A binder for this site on the Bacillota sporulation protein YqfC must deal with two kinds of chemistry at once. The surface is built largely from strands, whose leucine and valine side chains favor burial, while the backbone and nearby glutamates need polar partners or water. The binder here is a nanobody (VHH), and each step edits the best design so far, called the parent sequence. All structures and binding outcomes are computed, and none is measured.

Target sequence: MLSIDKNQVMIEHYRELTLVSETRIQVTMKSYRITIDGEQLHVLALGKDEILLEGSVQNLAFAYEK

Starting nanobody: DVQLVESGGGLVQPGGSLRLSCVASGFTFSRYLMGWVRQAPGKGLEWVSYIVRLGSTKYADSVEGRFAISRDNAKNTLYLQMNRLKPEDTAVYYCAKEYVPPSYEDDAYNPIAGQGTQVTVSS

Predicted complex (target, then binder):
Amino acid sequence: MLSIDKNQVMIEHYRELTLVSETRIQVTMKSYRITIDGEQLHVLALGKDEILLEGSVQNLAFAYEK
Amino acid sequence: DVQLVESGGGLVQPGGSLRLSCVASGFTFSRYLMGWVRQAPGKGLEWVSYIVRLGSTKYADSVEGRFAISRDNAKNTLYLQMNRLKPEDTAVYYCAKEYVPPSYEDDAYNPIAGQGTQVTVSS
């Protein structure tokens, strides 16, 4: 599940944090990948099942694996 | 200009310990995920560990339980405590700002900024 509130994003049930930069964060889920494009993106916390990040989100893309 | 200066490498026997340090400048260290990447002789880059802003850590399976990443935001310094070292840990170790996997195709996303520090595990 992905939740956005102001300048924070919560991602639940992730499998892997696959890329982290100020302008792009990628997260692998069970059957798809989330790509977040924006500015000043930072990972605040990383739990067993959840990621909390902050920043100005400009675009979200979802790519399904075959 | 981002600058990352790694140190603390050396030659140790199997089972030994080393503590690596990385002093960072040119950016607000405390806001960033920081990590360690290594390159063994004749191999590609391998991520080792990272630590996020609020202190959560992640490790490659090959080092989990033996290595401990930490940070001191007041000193702009990242650490890697390496225990029970094995010959397969022999590599040049690099500090990385953010996490960019070596297979990522965009050349603008290069995780390495420093010269690295050599760790050699041999009897």
């Amino acid at each position: 599940m992905l939740s956005i509130d102001k300048n924070q994003v919560m991602i639940e049930h992730y499998r892997e944090l696959t890329l982290v930069s100020e302008t792009r964060i990628q997260v692998t889920m069970k059957s798809y990948r989330i790509t977040i494009d924006g500015e000043q993106l930072h990972v605040l916390a990383l739990g067993k099942d959840e990621i909390l990040l902050e920043g100005s989100v400009q675009n979200l893309a979802f790519a399904y694996e075959k | 200009d981002v600058q990352l200066v790694e140190s603390g490498g050396g030659l140790v026997q199997p089972g030994g310990s080393l503590r690596l340090s990385c002093v960072a400048s040119g950016f607000t260290f405390s806001r960033y995920l920081m990590g360690w990447v290594r390159q063994a002789p004749g191999k590609g880059l391998e991520w080792v560990s990272y630590i996020v802003r609020l202190g959560s850590t992640k490790y490659a399976d090959s080092v989990e339980g033996r290595f401990a990443i930490s940070r001191d935001n007041a000193k702009n310094t990242l650490y890697l405590q390496m225990n029970r070292l094995k010959p397969e840990d022999t590599a040049v170790y690099y500090c990385a700002k953010e996490y960019v996997p070596p297979s990522y195709e965009d050349d603008a996303y290069n995780p390495i900024a420093g010269q690295g520090t050599q760790v050699t595990v041999s009897s």

Numbering is sequential along each chain and follows no antibody scheme. Edits always refer to the binder.

## Step 1: R53V

R53V outperforms the starting design in silico and becomes the parent sequence. Binder R53 forms a salt bridge with target E54, rests against target L44 and shares a backbone hydrogen bond with target V43. Valine gives up the salt bridge, keeps the other contacts and adds packing on V43, while binder R31 gains packing on target H42. A compact, β-branched side chain, well suited to strands, appears to be worth more here than the charge pair.

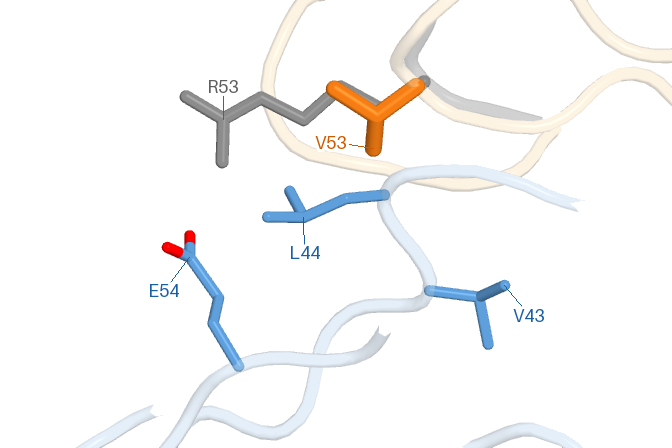
R53V beside target V43, L44 and E54, with the old side chain in gray, the new one in orange and target residues in blue. Only one of the repeated predictions is pictured each time, with dashes for its possible hydrogen bonds; the text goes by what most predictions agree on, which may be fewer bonds.

## Step 2: Y50G/L54F

Y50G/L54F scores below the parent sequence and is dropped. Binder Y50 lies against target L17 and L46, and binder L54 meets target L44 through both packing and a backbone hydrogen bond. The variant cannot be placed reliably on the target. Removing one aromatic ring could leave a hollow and adding another could cause crowding, but the effects cannot be separated.

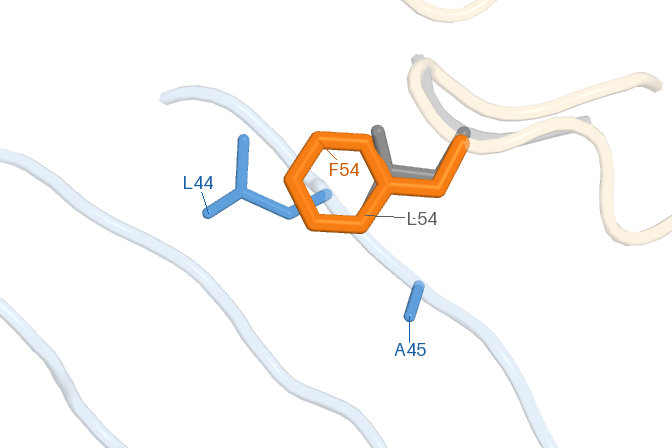
L54F with target L44 and A45.

## Step 3: Y50W

With Y50W, the nanobody is predicted to bind far worse, so tyrosine stays. No dependable model shows what becomes of the packing on target L17 and L46. Since tryptophan is also aromatic, the loss suggests that the size or shape of the ring, or perhaps its hydroxyl, matters.

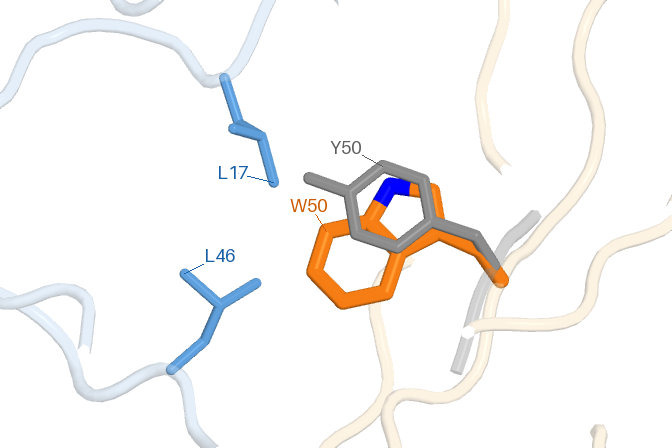
Y50W next to target L17 and L46.

## Step 4: E98R/P101N

E98R/P101N is greatly inferior by the score and is discarded. Binder E98 contacts target S21 and hydrogen-bonds to the backbone of target E22, despite the two glutamates' like charges, while binder P101 only grazes target T18 and L19. Arginine might be expected to turn repulsion into attraction, yet the variant has no well-defined binding mode. Either its bulk or the loss of proline's rigidity could be responsible.

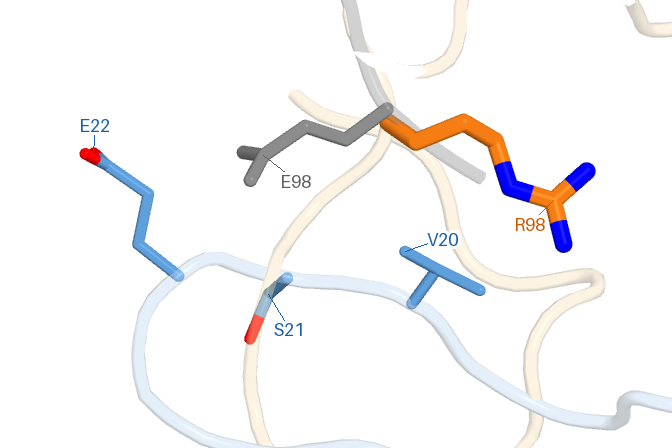
E98R near target V20, S21 and E22, with the variant superimposed on the earlier design's pose.

## Step 5: V52F

V52F underperforms heavily in silico, leaving the parent sequence unchanged. Binder V52 nestles against target V43, L44, A45 and L46. The phenylalanine variant yields no trustworthy complex, plausibly because a large ring cannot fit where valine already sits close to the target strand.

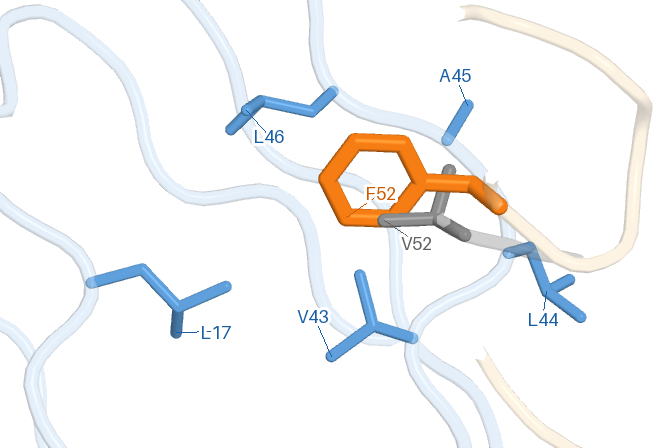
V52F among target L17, V43, L44, A45 and L46.

## Step 6: Y50P/V52I

The pair Y50P/V52I scores far below the parent sequence and is set aside. Both original residues touch target L46 and its hydrophobic neighbors, and the new contacts are uncertain. Proline removes an aromatic ring and a backbone hydrogen-bond donor, while isoleucine adds bulk at a seemingly snug position. Either could account for the loss.

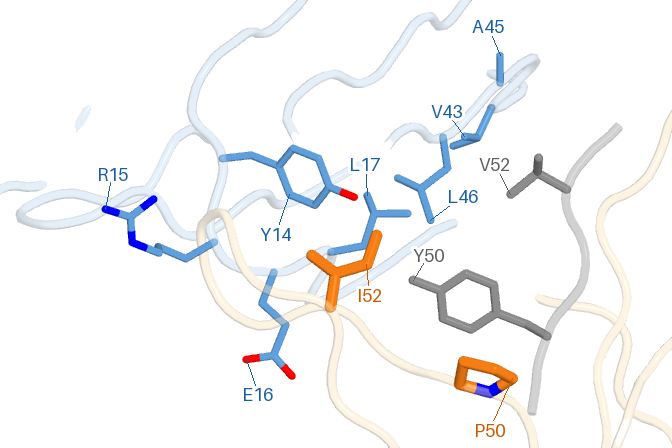
V52I and Y50P, overlaid on the earlier design's pose, with target Y14, R15, E16, L17, V43, A45 and L46.

## Step 7: E98Y

E98Y is predicted to bind much more weakly and is not kept. Glutamate's contacts with target S21 and the E22 backbone give way to an unresolved interface. This single edit shows that position 98 is sensitive in its own right: any relief of charge repulsion seems outweighed by lost contacts or poor fit.

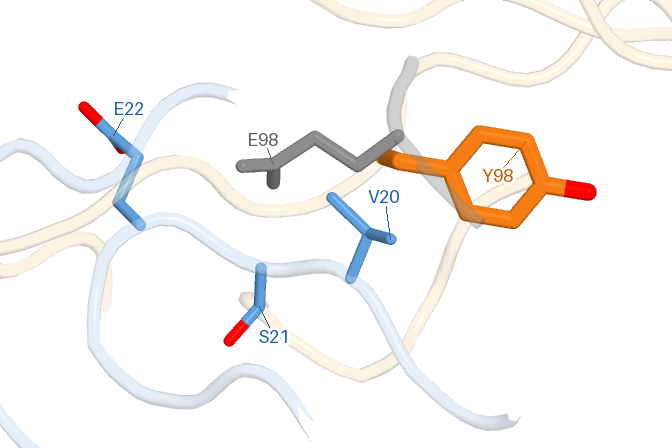
E98Y, placed on the earlier design's pose, beside target V20, S21 and E22.

## Step 8: V100L/Y104D

V100L/Y104D is inferior by the score, and neither edit is carried forward. Binder V100 and Y104 both lean on target L19 in the parent sequence, whereas the variant's placement is uncertain. A longer aliphatic side chain and a new carboxylate could each disturb that hydrophobic contact.

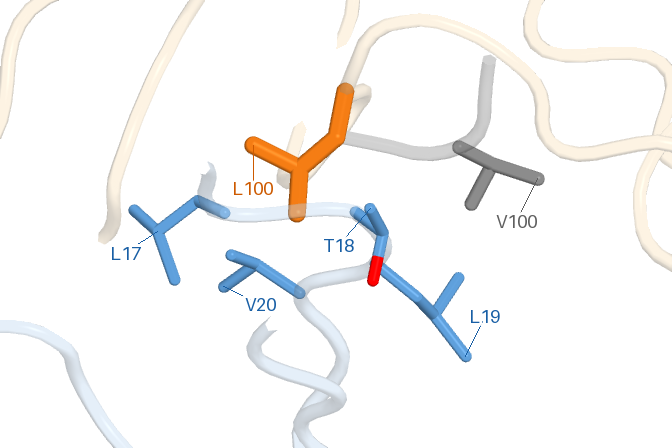
V100L with target L17, T18, L19 and V20, the variant laid onto the earlier design's pose.

## Step 9: S56V/Y109H

S56V/Y109H underperforms in silico, so the parent sequence stands. Binder S56 touches target L46 and hydrogen-bonds to its backbone, and valine preserves only the packing. Binder Y109 brushes target S21 and T23, whereas histidine makes similarly faint contact with target L19. Binder Y50 also loses contact with target L17. The missing hydrogen bond is a plausible cause, though this pair does not isolate it.

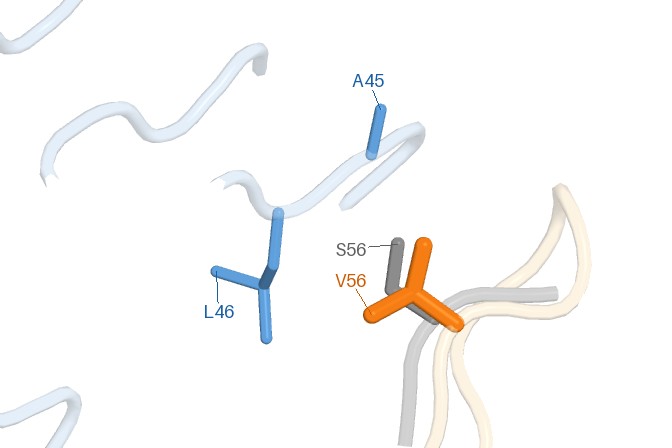
S56V beside target A45 and L46.

## Step 10: Y99K

Y99K scores about level with the parent sequence and is not adopted. Lysine retains tyrosine's packing and backbone hydrogen bond with target V20, and trades packing on target T18 for a hydrogen bond to the backbone of target L17. The tolerance probably reflects an interaction carried partly by the main chain, with lysine's methylene groups standing in for the ring.

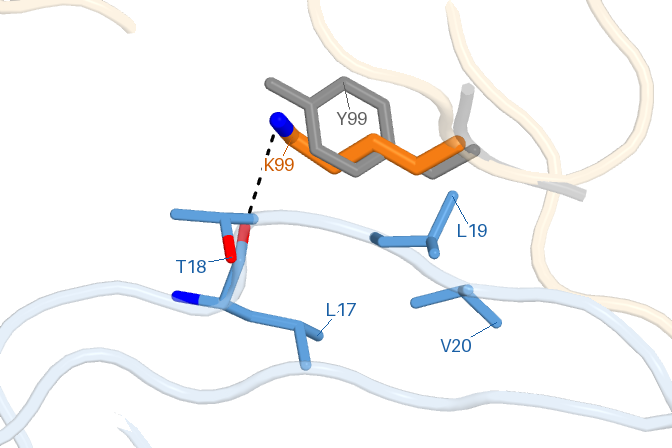
Y99K along target L17, T18, L19 and V20.

## Step 11: S56V

On its own, S56V is predicted to bind worse, and serine is retained. Valine again touches target L46 without bonding to its backbone. Binder Y50 loses target L17, and binder V53 loses its backbone hydrogen bond with target V43. The serine hydroxyl may therefore help align this whole segment, and S56V could suffice to explain step 9.

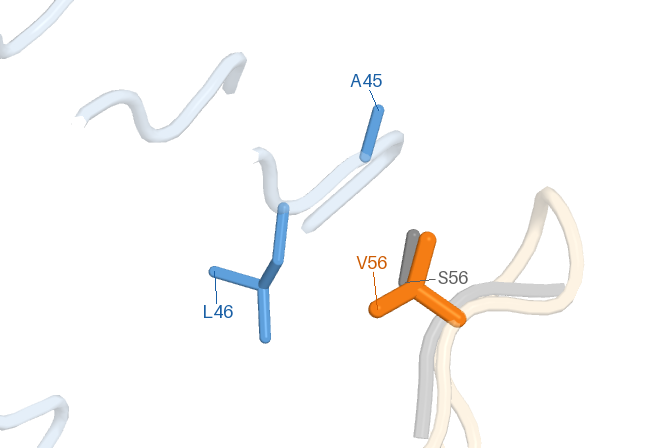
The single edit S56V with target A45 and L46.

## Step 12: E98H

E98H scores far below the parent sequence and is rejected. The contacts with target S21 and E22 have no reliable counterpart in the variant. Histidine, like tyrosine, substitutes a rigid ring for a flexible acid, and apparently cannot reproduce glutamate's fit or polar interactions.

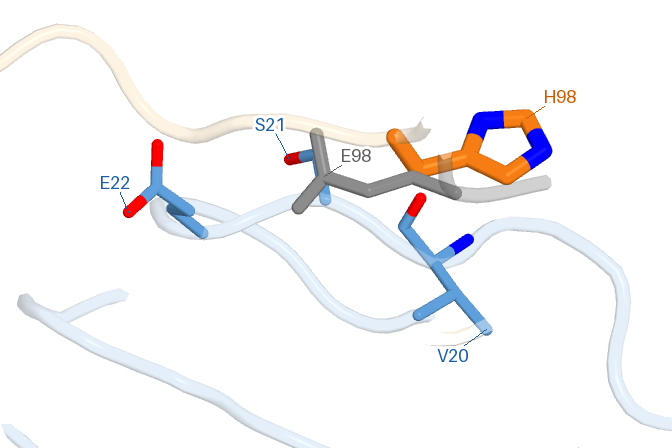
E98H near target V20, S21 and E22, shown on the earlier design's pose.

## Step 13: S103K

S103K is predicted to bind more tightly and joins the parent sequence. Binder S103 has no persistent contact with the target, whereas lysine reaches target T18 and lies against it. The extra reach probably extends the interface. Binder Y50 loses its contact with target L17 here too, so that contact appears dispensable.

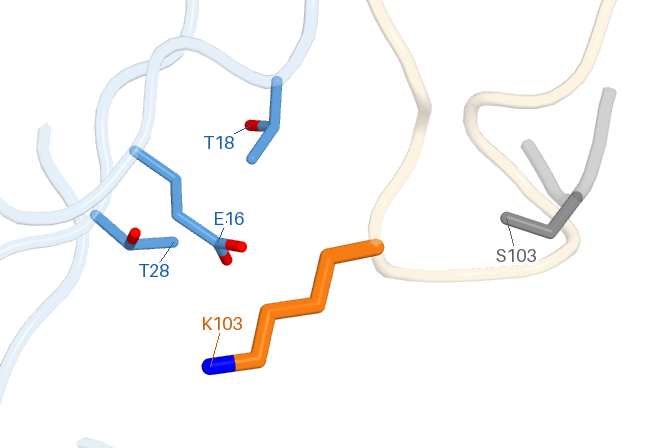
S103K with target E16, T18 and T28, the old binder superimposed on the new pose.

## Step 14: F29I/Y109H

F29I/Y109H is superior by the score, and both edits are carried forward. Binder position 29 makes no lasting target contact before or after. Binder Y109, which by now rests on target L19, gives way to a histidine with no stable partner, and binder E98 again comes near the like charge of target E22. These contacts do not explain the gain, and neither edit can take sole credit.

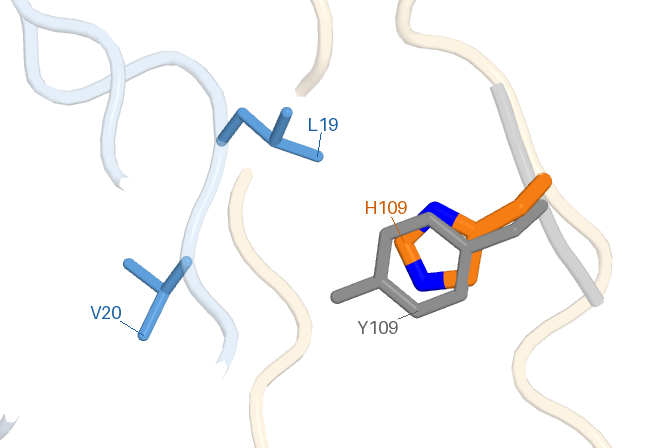
Y109H with target L19 and V20.

## Step 15: V53K

V53K underperforms by a wide margin in silico, so valine remains. Its packing on target V43 and L44 and its backbone bond to V43 are replaced by no credible arrangement. A preference for a compact hydrophobic residue fits both this step and step 1. Length and charge alone cannot explain the severity, however, since the original arginine supports a defined complex.

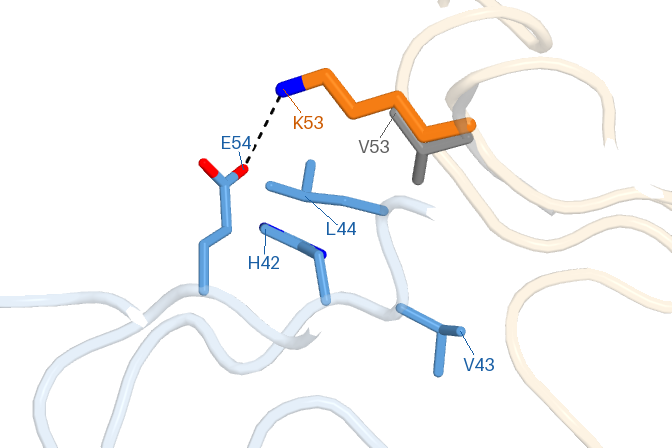
V53K beside target H42, V43, L44 and E54.

## Step 16: E98G

With E98G, predicted binding is much weaker, and the edit is dropped. Glutamate packs against target V20 and S21, while glycine scarcely reaches V20, and the nanobody shifts. Binder L33 gains contact with target V20 and V43, and binder K97 pairs with target E22, but binder V100 loses target L17, T18 and V20. As both larger and smaller replacements fare badly, glutamate may hold this loop in a productive position.

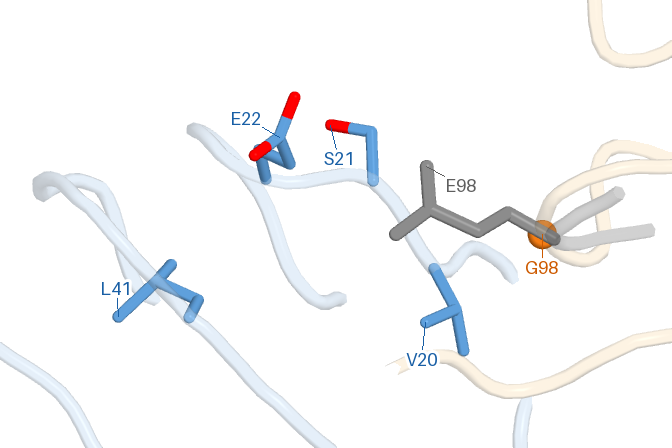
E98G with target V20, S21, E22 and L41.

## Step 17: Y104D

Y104D is comparable to the parent sequence by the score and is not retained. Binder Y104 now lies against target R33 and hydrogen-bonds to target E65, and aspartate replaces both contacts with a salt bridge to R33. Binder K103 loses a salt bridge with target E16, while binder E98 is no longer close to the charge of target E22. These changes may roughly cancel. The result casts suspicion on V100L in step 8, although position 104 has different neighbors there.

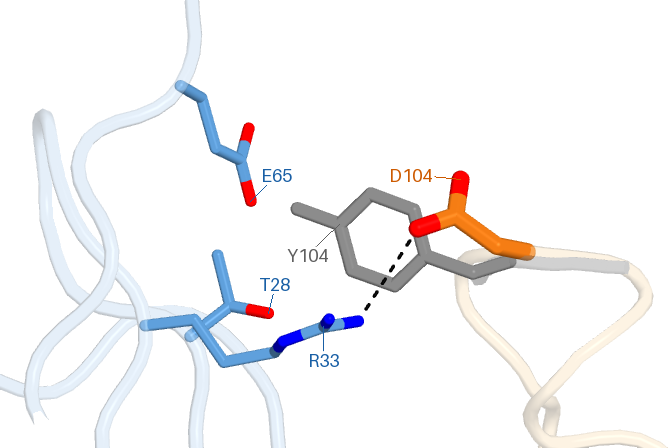
Y104D near target T28, R33 and E65.

## The resulting design

The best design is the one from step 14, carrying F29I/R53V/S103K/Y109H. It is predicted to bind far better than the starting nanobody, with moderate confidence in the modelled interface.

Final sequence: DVQLVESGGGLVQPGGSLRLSCVASGFTISRYLMGWVRQAPGKGLEWVSYIVVLGSTKYADSVEGRFAISRDNAKNTLYLQMNRLKPEDTAVYYCAKEYVPPKYEDDAHNPIAGQGTQVTVSS

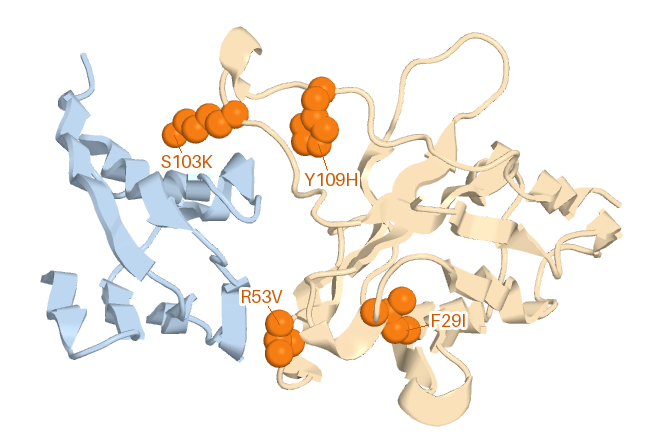
The whole final complex, with the target in pale blue, the binder in pale orange and side chains that differ from the start as orange spheres.

The predictions favor a binder that covers two hydrophobic stretches of the target. Along target V43 to L46, binder V53 and L54 supply backbone hydrogen bonds and packing, V52 fits closely, Y50 covers target L46, and S56 bonds to that residue's backbone. This region favors compact hydrophobic side chains at binder positions 52 and 53, tyrosine at 50 and a small hydroxyl-bearing residue at 56.

Along target L17 to S21, the favored arrangement has binder V100 for packing, E98 despite the nearby negative charge, and a long, positive K103 that reaches target T18, T28 and E16. Binder positions 99 and 104 are more permissive, accepting lysine and aspartate respectively. The predictions disfavor larger aromatic residues at binder positions 50 and 52, lysine at 53, valine at 56 and every tested replacement of E98.